Designing an antibody Fv against a Holdemania PadR family regulator

The target was a PadR family transcriptional regulator from Holdemania: MNYDKGLIAGSSALLVLSLLKEQERYGYELIKTLKDRSNDAFDFKEGTLYPILHKMENEGWIRSENKTVNGRTRRYYAITARGVKQLEVQQEQWSHFSSAVNQVLSFQGSGS

The starting Fv had these heavy (HC) and light (LC) chains, each numbered sequentially: VH: QVQLQESGPGLVKPSETLSLTCTVSGFSISDYELHWVRQAPGKGLEWLGVIYVGGSTFYNTPFTSRLTISVDTSKNQFSLKLSSVTAADTAVYYCARLGSWALLHWGQGTLVTVSS VL: EIVLTQSPDFQSVTPKEKVTITCRASQSVSSFLHWYQQKPDQSPKLLIKHASTLLSGIPSRFSGSGSGTDFTLTINSLEAEDAATYYCQQDYSDSETFGQGTKLEIK

In silico complex, binder last:
């Protein structure tokens, strides 16, 4: 199932911040974790995710640095305190947005 | 070997603009945020601001109207400009970069004296 | 703005004694608090990140604890080389701050 790119883009920061609140992660690990936890619903490509990560760094929500783990050097990302606050904002916005959408859909599904 | 080096005029006249450059090696400035910190003689450390990856900035509140932090990717350099300086701006100025998620890498600092 | 208040401002200490420096934040900074050592005419040196994580190469006599508003740096057996000024720093808020510093001297 391929989701509309606008819908995916609108939720991507929420998803990335949620995963980075758990622990620091490298970019491909974010891709794999989103896919695994969504039962393949979120199948980000590197070309899609990395521009999003760059934008989030520019907002100060996340940071990155090179780390060597088990002899492999990768670019790890970590949430900042500003990112934790933003995650809370986006979680609330998602809750209100999804509720509003469902209210409209319920009126349409109930008939006129 | 991550290295940072501050440079600029050691003497600046009151009311003029203080301009400093941080030249870096061992990393790409497009990949890391950079912080500026200063220390007046005999005083403590004072955080001035940050430039994030991508170019957005955040400045310490007392400096929001006077401070500009910028990046020149072609020269692998960060810059600081502080306008309308007074004697209170006399300090050692440091640039610092993130390492292990805190300010691990510091330049040696450069003293700027504001005096007639 | 989050104010960090260190205590004491100054302490004269005998080698091999235990030293405790405190840092109190005016509001919670969670664990986003870091400790630095600065010797005369040198740049600050990061000792401890995120309240309690000791950086590689820092002697194990240094430790940190705390969360929220109250933090402590401990030096368990002071060495002569530990004479320096120590700063706490928070990066919880968008506008970061340092404490005023604690100067340690050796008797």

Every structure and every effect on binding described here was computed, not measured in an experiment.

The first variant, LC Asp91→Phe in CDR-L3, scored far below the starting design, which remained the baseline. The aspartate had formed a salt bridge with target Arg63, whereas the variant could not be placed reliably on the target. A bulky, uncharged ring was probably a poor substitute for a carboxylate beside this arginine.

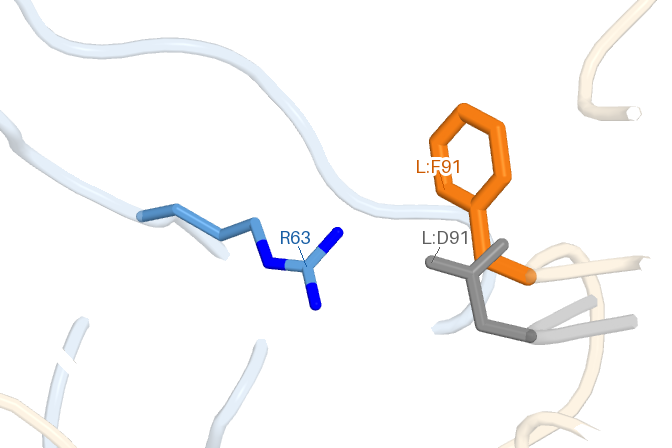
LC Asp91→Phe beside target Arg63, with the old side chain in gray, the new one in orange and the target in blue. Throughout, dashed lines are the polar contacts of just the one model drawn; the text goes by what most predictions agree on, which may be fewer bonds.

HC Trp101→Phe + LC Asp94→Asn, in CDR-H3 and CDR-L3, ranked about level with the baseline and was not kept. Phenylalanine preserved the tryptophan's packing against target Glu24, Arg63 to Glu65 and Tyr76 to Ala78, along with the backbone hydrogen bond to Glu65, but lacked the ring NH to bond with Glu24. LC Asn94 only grazed target Arg82, giving up a salt bridge. Neither lost bond appeared essential, although the mutations were not tested separately.

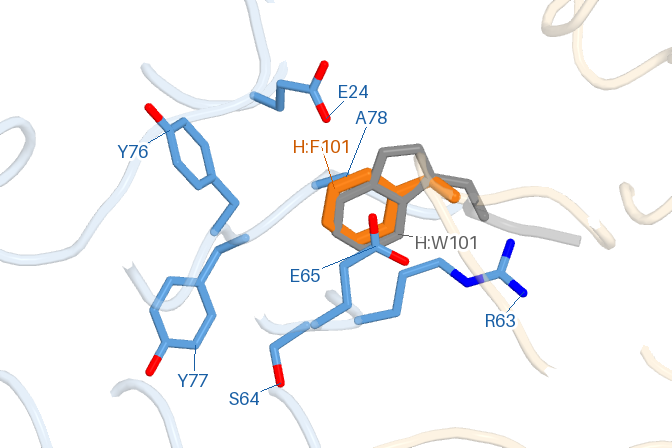
HC Trp101→Phe among target Glu24, Arg63 to Glu65 and Tyr76 to Ala78.

With HC Val53→Tyr in CDR-H2, the modelled interface deteriorated. Valine had rested against target Glu57 while its backbone bonded to that of target Asn58. The variant had no dependable pose, perhaps because the larger side chain prevented so close an approach to the target helix.

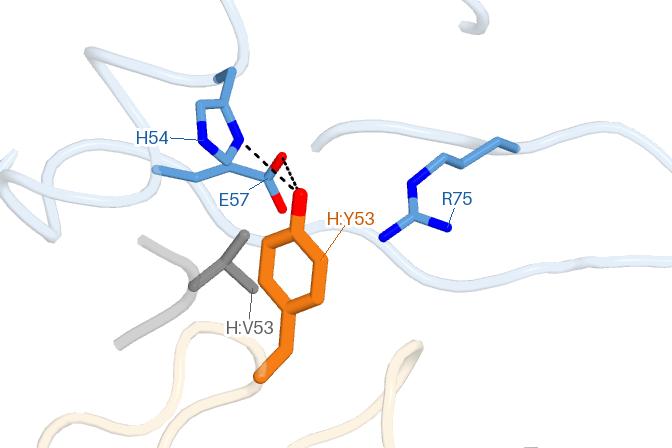
HC Val53→Tyr near target His54, Glu57 and Arg75.

HC Tyr52→Phe, one position earlier in that loop, scored above the starting design and became the baseline. Tyrosine had touched target Asn58 and Gly60, and phenylalanine retained the Gly60 contact. The contacts did not explain the gain, though removing a hydroxyl with no hydrogen-bond partner on the target may have made the ring easier to bury.

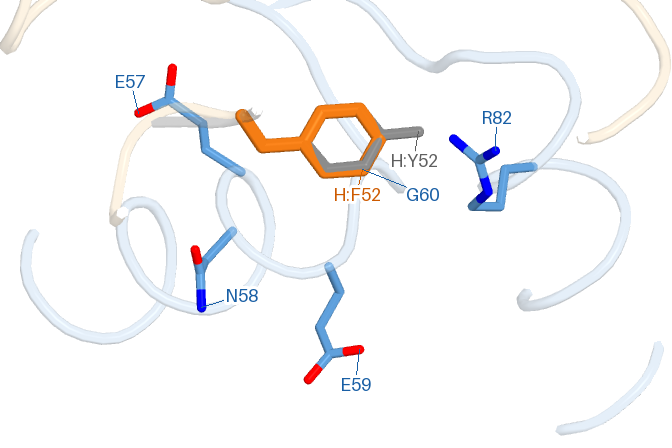
HC Tyr52→Phe with target Glu57 to Gly60 and Arg82.

HC Gly99→Glu in CDR-H3 was predicted to diminish binding sharply. Glycine had made only glancing contact with target Glu65, and no convincing complex emerged with glutamate. The added side chain may have crowded or reshaped the loop, with repulsion between the two carboxylates a possible further cost.

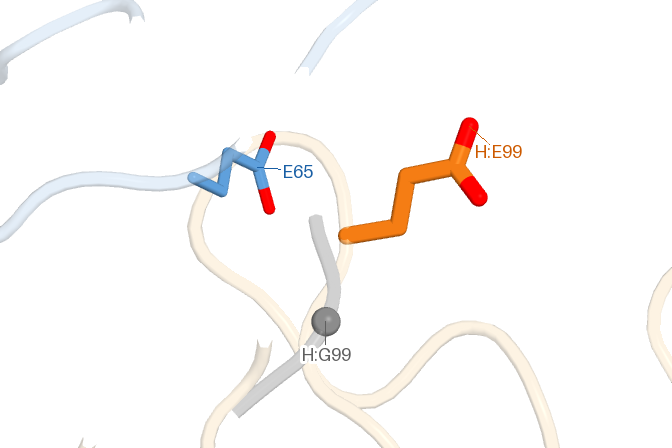
HC Gly99→Glu next to target Glu65.

The CDR-H2 pair HC Gly54→Asn + HC Ser56→Thr ranked far lower than the baseline. The glycine had brushed target His54 and Asn58, while the serine had both packed against Asn58 and hydrogen-bonded to it. The variant's placement was uncertain. This turn seemed to have little room for added atoms, but either mutation could have been responsible.

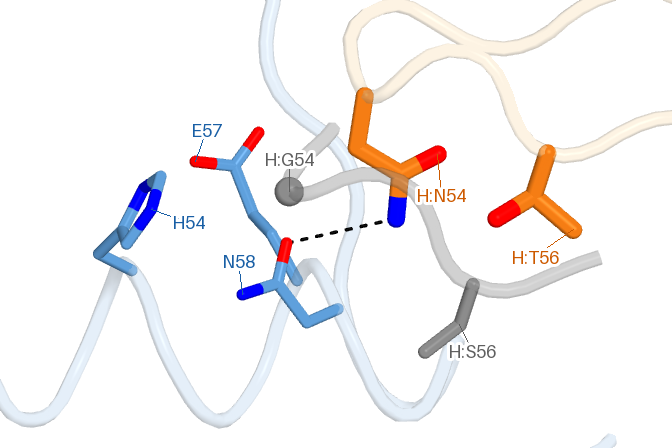
HC Gly54→Asn + HC Ser56→Thr beside target His54, Glu57 and Asn58.

Predicted affinity was much lower for HC Gly55→Gln + LC Asp94→Trp, in CDR-H2 and CDR-L3. In the baseline, the glycine's backbone bonded to target Asn58 and the aspartate paired with target Arg82; the variant gave no trustworthy structure. Because an earlier variant had lost that salt bridge without evident cost, the missing glycine or the bulk of tryptophan was the likelier cause.

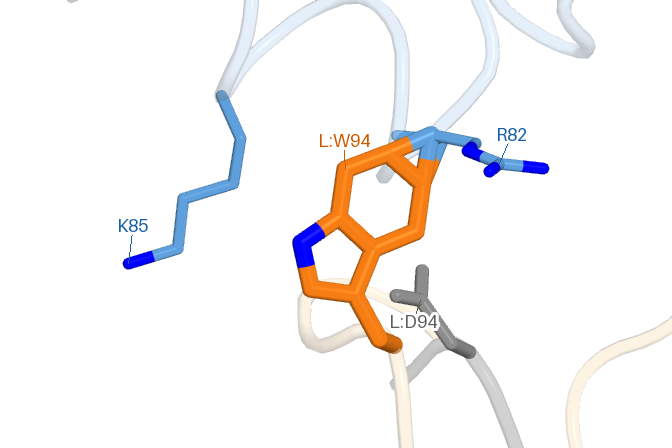
LC Asp94→Trp near target Arg82 and Lys85.

HC Gly54→Tyr in CDR-H2 scored far below the baseline. Where glycine had scarcely reached the target, tyrosine lay against its His54 and Glu57, and HC Asp31 gained a hydrogen bond to target Asn66. However, HC Phe52 left target Gly60, and HC Gly55 and Ser56 lost their backbone bonds to target Asn58. The new packing apparently came at the price of unseating the loop.

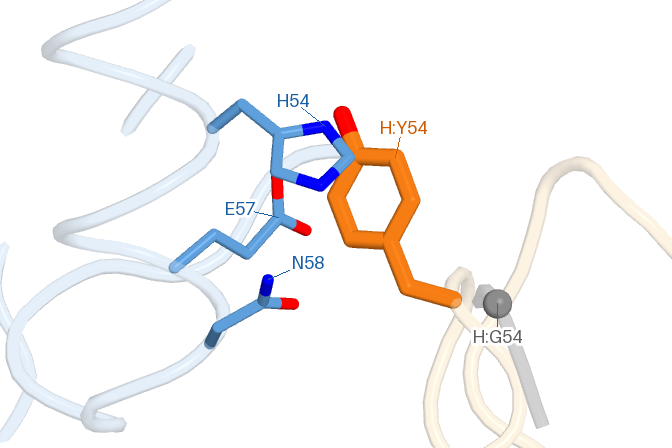
HC Gly54→Tyr with target His54, Glu57 and Asn58, the old binder superimposed on the new pose.

With HC Tyr32→Asn in CDR-H1, the modelled interface deteriorated greatly. The tyrosine had leaned on Glu65 in a target strand, and without it the Fv found no well-defined position. Asparagine was probably too small to supply the same surface.

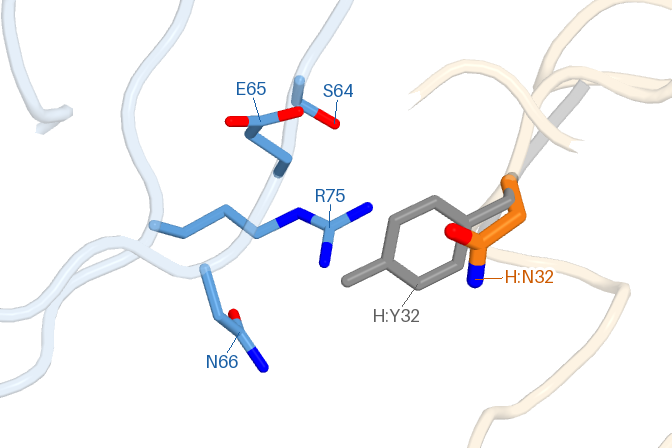
HC Tyr32→Asn, overlaid on the earlier design's pose, near target Ser64 to Asn66 and Arg75.

HC Phe58→His + LC Phe32→Tyr, in CDR-H2 and CDR-L1, ranked higher, and both mutations joined HC Phe52 in the baseline. Their own contacts were unchanged: histidine skimmed target Arg82, and tyrosine covered target Thr80 and Ala81. Elsewhere, HC Tyr32 gained a hydrogen bond to the backbone of target Asn66. A small adjustment in fit may have helped, but neither mutation could be credited alone.

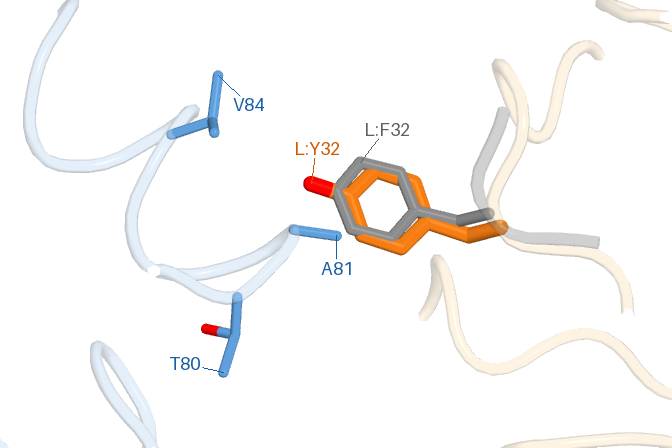
LC Phe32→Tyr beside target Thr80, Ala81 and Val84.

LC Tyr92→Arg in CDR-L3 was predicted to diminish binding. Tyrosine had packed against target Ala81 and Lys85 and made a backbone hydrogen bond to the lysine. Arginine kept only the Ala81 contact, and HC Tyr32 lost its bond to target Arg75. A positive side chain plausibly suited the lysine's surroundings less well than a neutral ring.

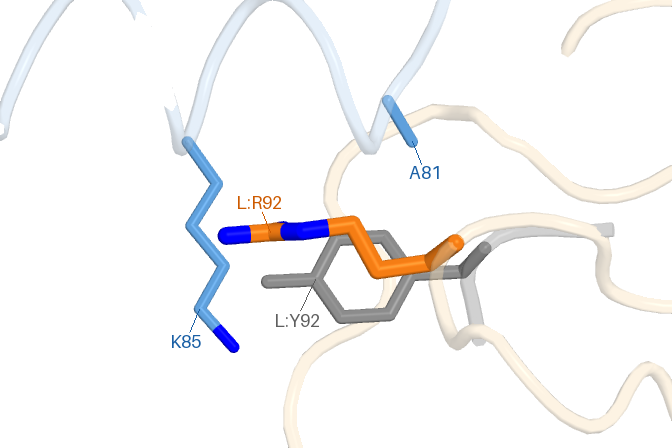
LC Tyr92→Arg near target Ala81 and Lys85.

HC Trp101→His in CDR-H3 scored far below the baseline. Tryptophan had spanned the target strands bearing Arg63 and Tyr77 and bonded to target Glu24, but histidine yielded no reliable complex. Since phenylalanine had been tolerated in a double variant, a broad hydrophobic face seemed more important here than a hydrogen-bond donor.

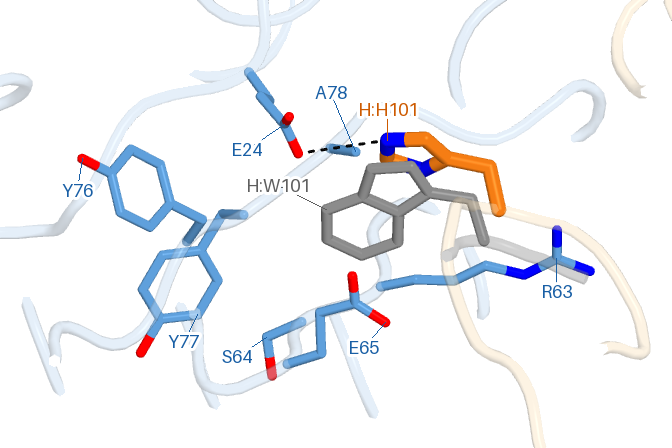
HC Trp101→His among target Glu24, Arg63 to Glu65 and Tyr76 to Ala78.

For HC Ser56→Met + LC Tyr32→Val, in CDR-H2 and CDR-L1, predicted affinity was far lower. The serine had hydrogen-bonded to target Asn58, and the tyrosine had lain over target Thr80 and Ala81. The new model was too uncertain to assign contacts; losing the small hydroxyl side chain, the ring or both could have explained the drop.

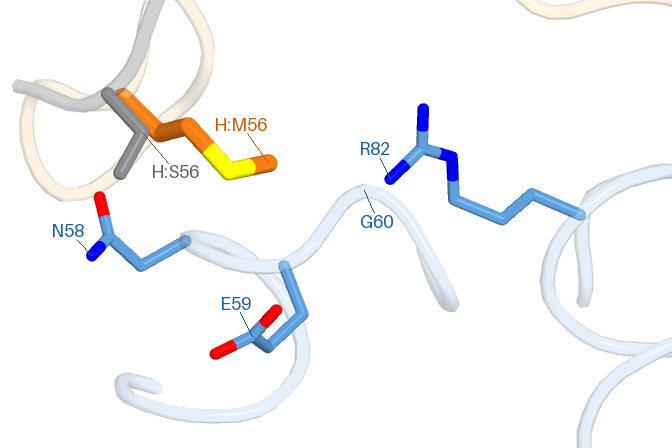
HC Ser56→Met, overlaid on the earlier design's pose, with target Asn58 to Gly60 and Arg82.

HC Gly99→Tyr + LC Tyr92→Glu, in CDR-H3 and CDR-L3, ranked much lower. The glycine had sat at the edge of target Glu65, and LC Tyr92 against target Ala81 and Lys85, but the variant had no clear binding mode. Both positions had already responded poorly to substitution, so crowding in one loop and lost packing in the other were each plausible.

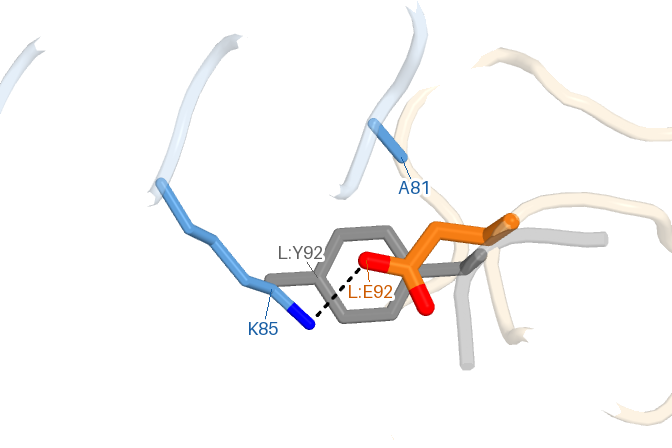
LC Tyr92→Glu near target Ala81 and Lys85.

With LC Asp91→Glu in CDR-L3, the modelled interface improved, and the mutation entered the baseline. Glutamate kept the salt bridge to target Arg63, while LC Tyr92 lost its packing against target Ala81. No new contact accounted for the gain, but the extra methylene may have let the carboxylate meet the arginine with better geometry.

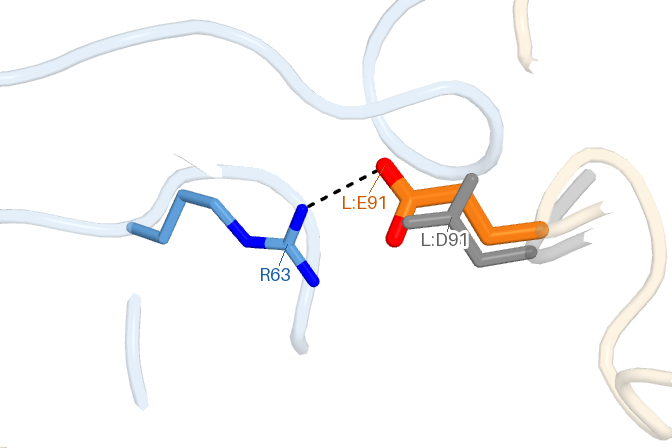
LC Asp91→Glu beside target Arg63.

LC Tyr32→Gln in CDR-L1 scored below this baseline. Unlike the ring that had rested on target Thr80 and Ala81, glutamine made no lasting contact. Phenylalanine and tyrosine had both packed there, suggesting that the patch preferred a flat aromatic surface to a flexible polar chain.

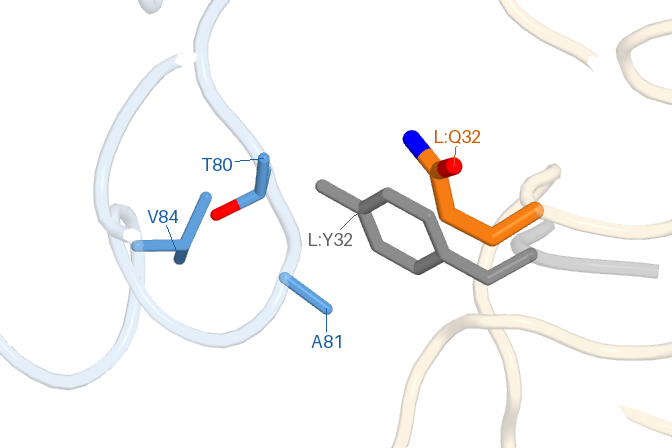
LC Tyr32→Gln beside target Thr80, Ala81 and Val84.

LC Glu91→Gln in CDR-L3 ranked lower than the baseline. The salt bridge to target Arg63 became a hydrogen bond, and renewed packing of LC Tyr92 against target Ala81 did not compensate. As the two side chains are nearly the same size, the comparison pointed to the value of the negative charge.

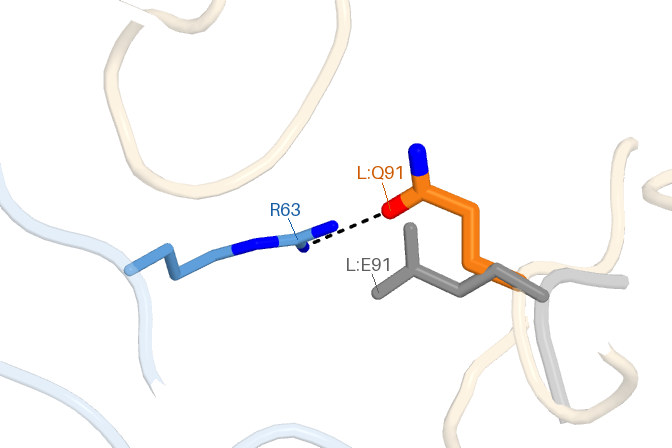
LC Glu91→Gln beside target Arg63.

The best design carried HC Tyr52→Phe + HC Phe58→His + LC Phe32→Tyr + LC Asp91→Glu, ranked far higher than the start and had a confidently modelled interface: VH: QVQLQESGPGLVKPSETLSLTCTVSGFSISDYELHWVRQAPGKGLEWLGVIFVGGSTHYNTPFTSRLTISVDTSKNQFSLKLSSVTAADTAVYYCARLGSWALLHWGQGTLVTVSS VL: EIVLTQSPDFQSVTPKEKVTITCRASQSVSSYLHWYQQKPDQSPKLLIKHASTLLSGIPSRFSGSGSGTDFTLTINSLEAEDAATYYCQQEYSDSETFGQGTKLEIK

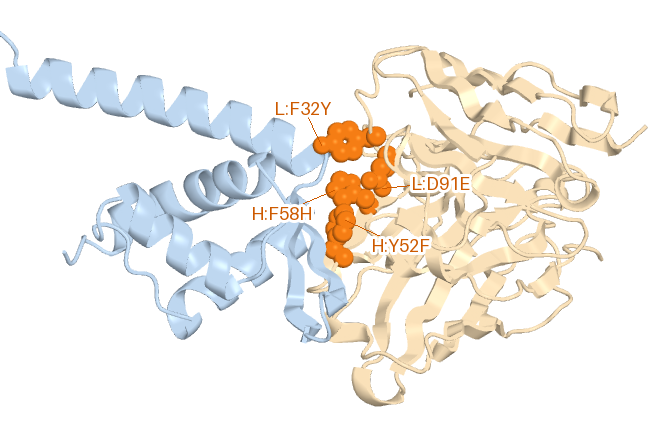
The final complex, with the target in pale blue, the binder in pale orange and the side chains changed from the start as orange spheres.

Overall, the predictions favored a binder that met target Arg63 with negative charge, preferably glutamate at LC 91, alongside HC Glu33, which was never varied. They favored aromatic packing around it: tryptophan, or possibly phenylalanine, at HC 101 across the target strands, HC Tyr32 on target Glu65, a ring at LC 32 on target Thr80 and Ala81, and LC Tyr92 on target Lys85. In CDR-H2 they preferred HC Phe52 followed by the compact Val53, Gly54, Gly55 and Ser56, a stretch that held target Asn58 largely through backbone hydrogen bonds. HC His58 was supported only together with LC Tyr32, and the salt bridge from LC Asp94 to target Arg82 appeared less critical. The changes to avoid, by these predictions, were added bulk at HC 53 to 56 or HC 99, polar replacements for the aromatics at HC 32, HC 101, LC 32 and LC 92, and loss of the charge at LC 91.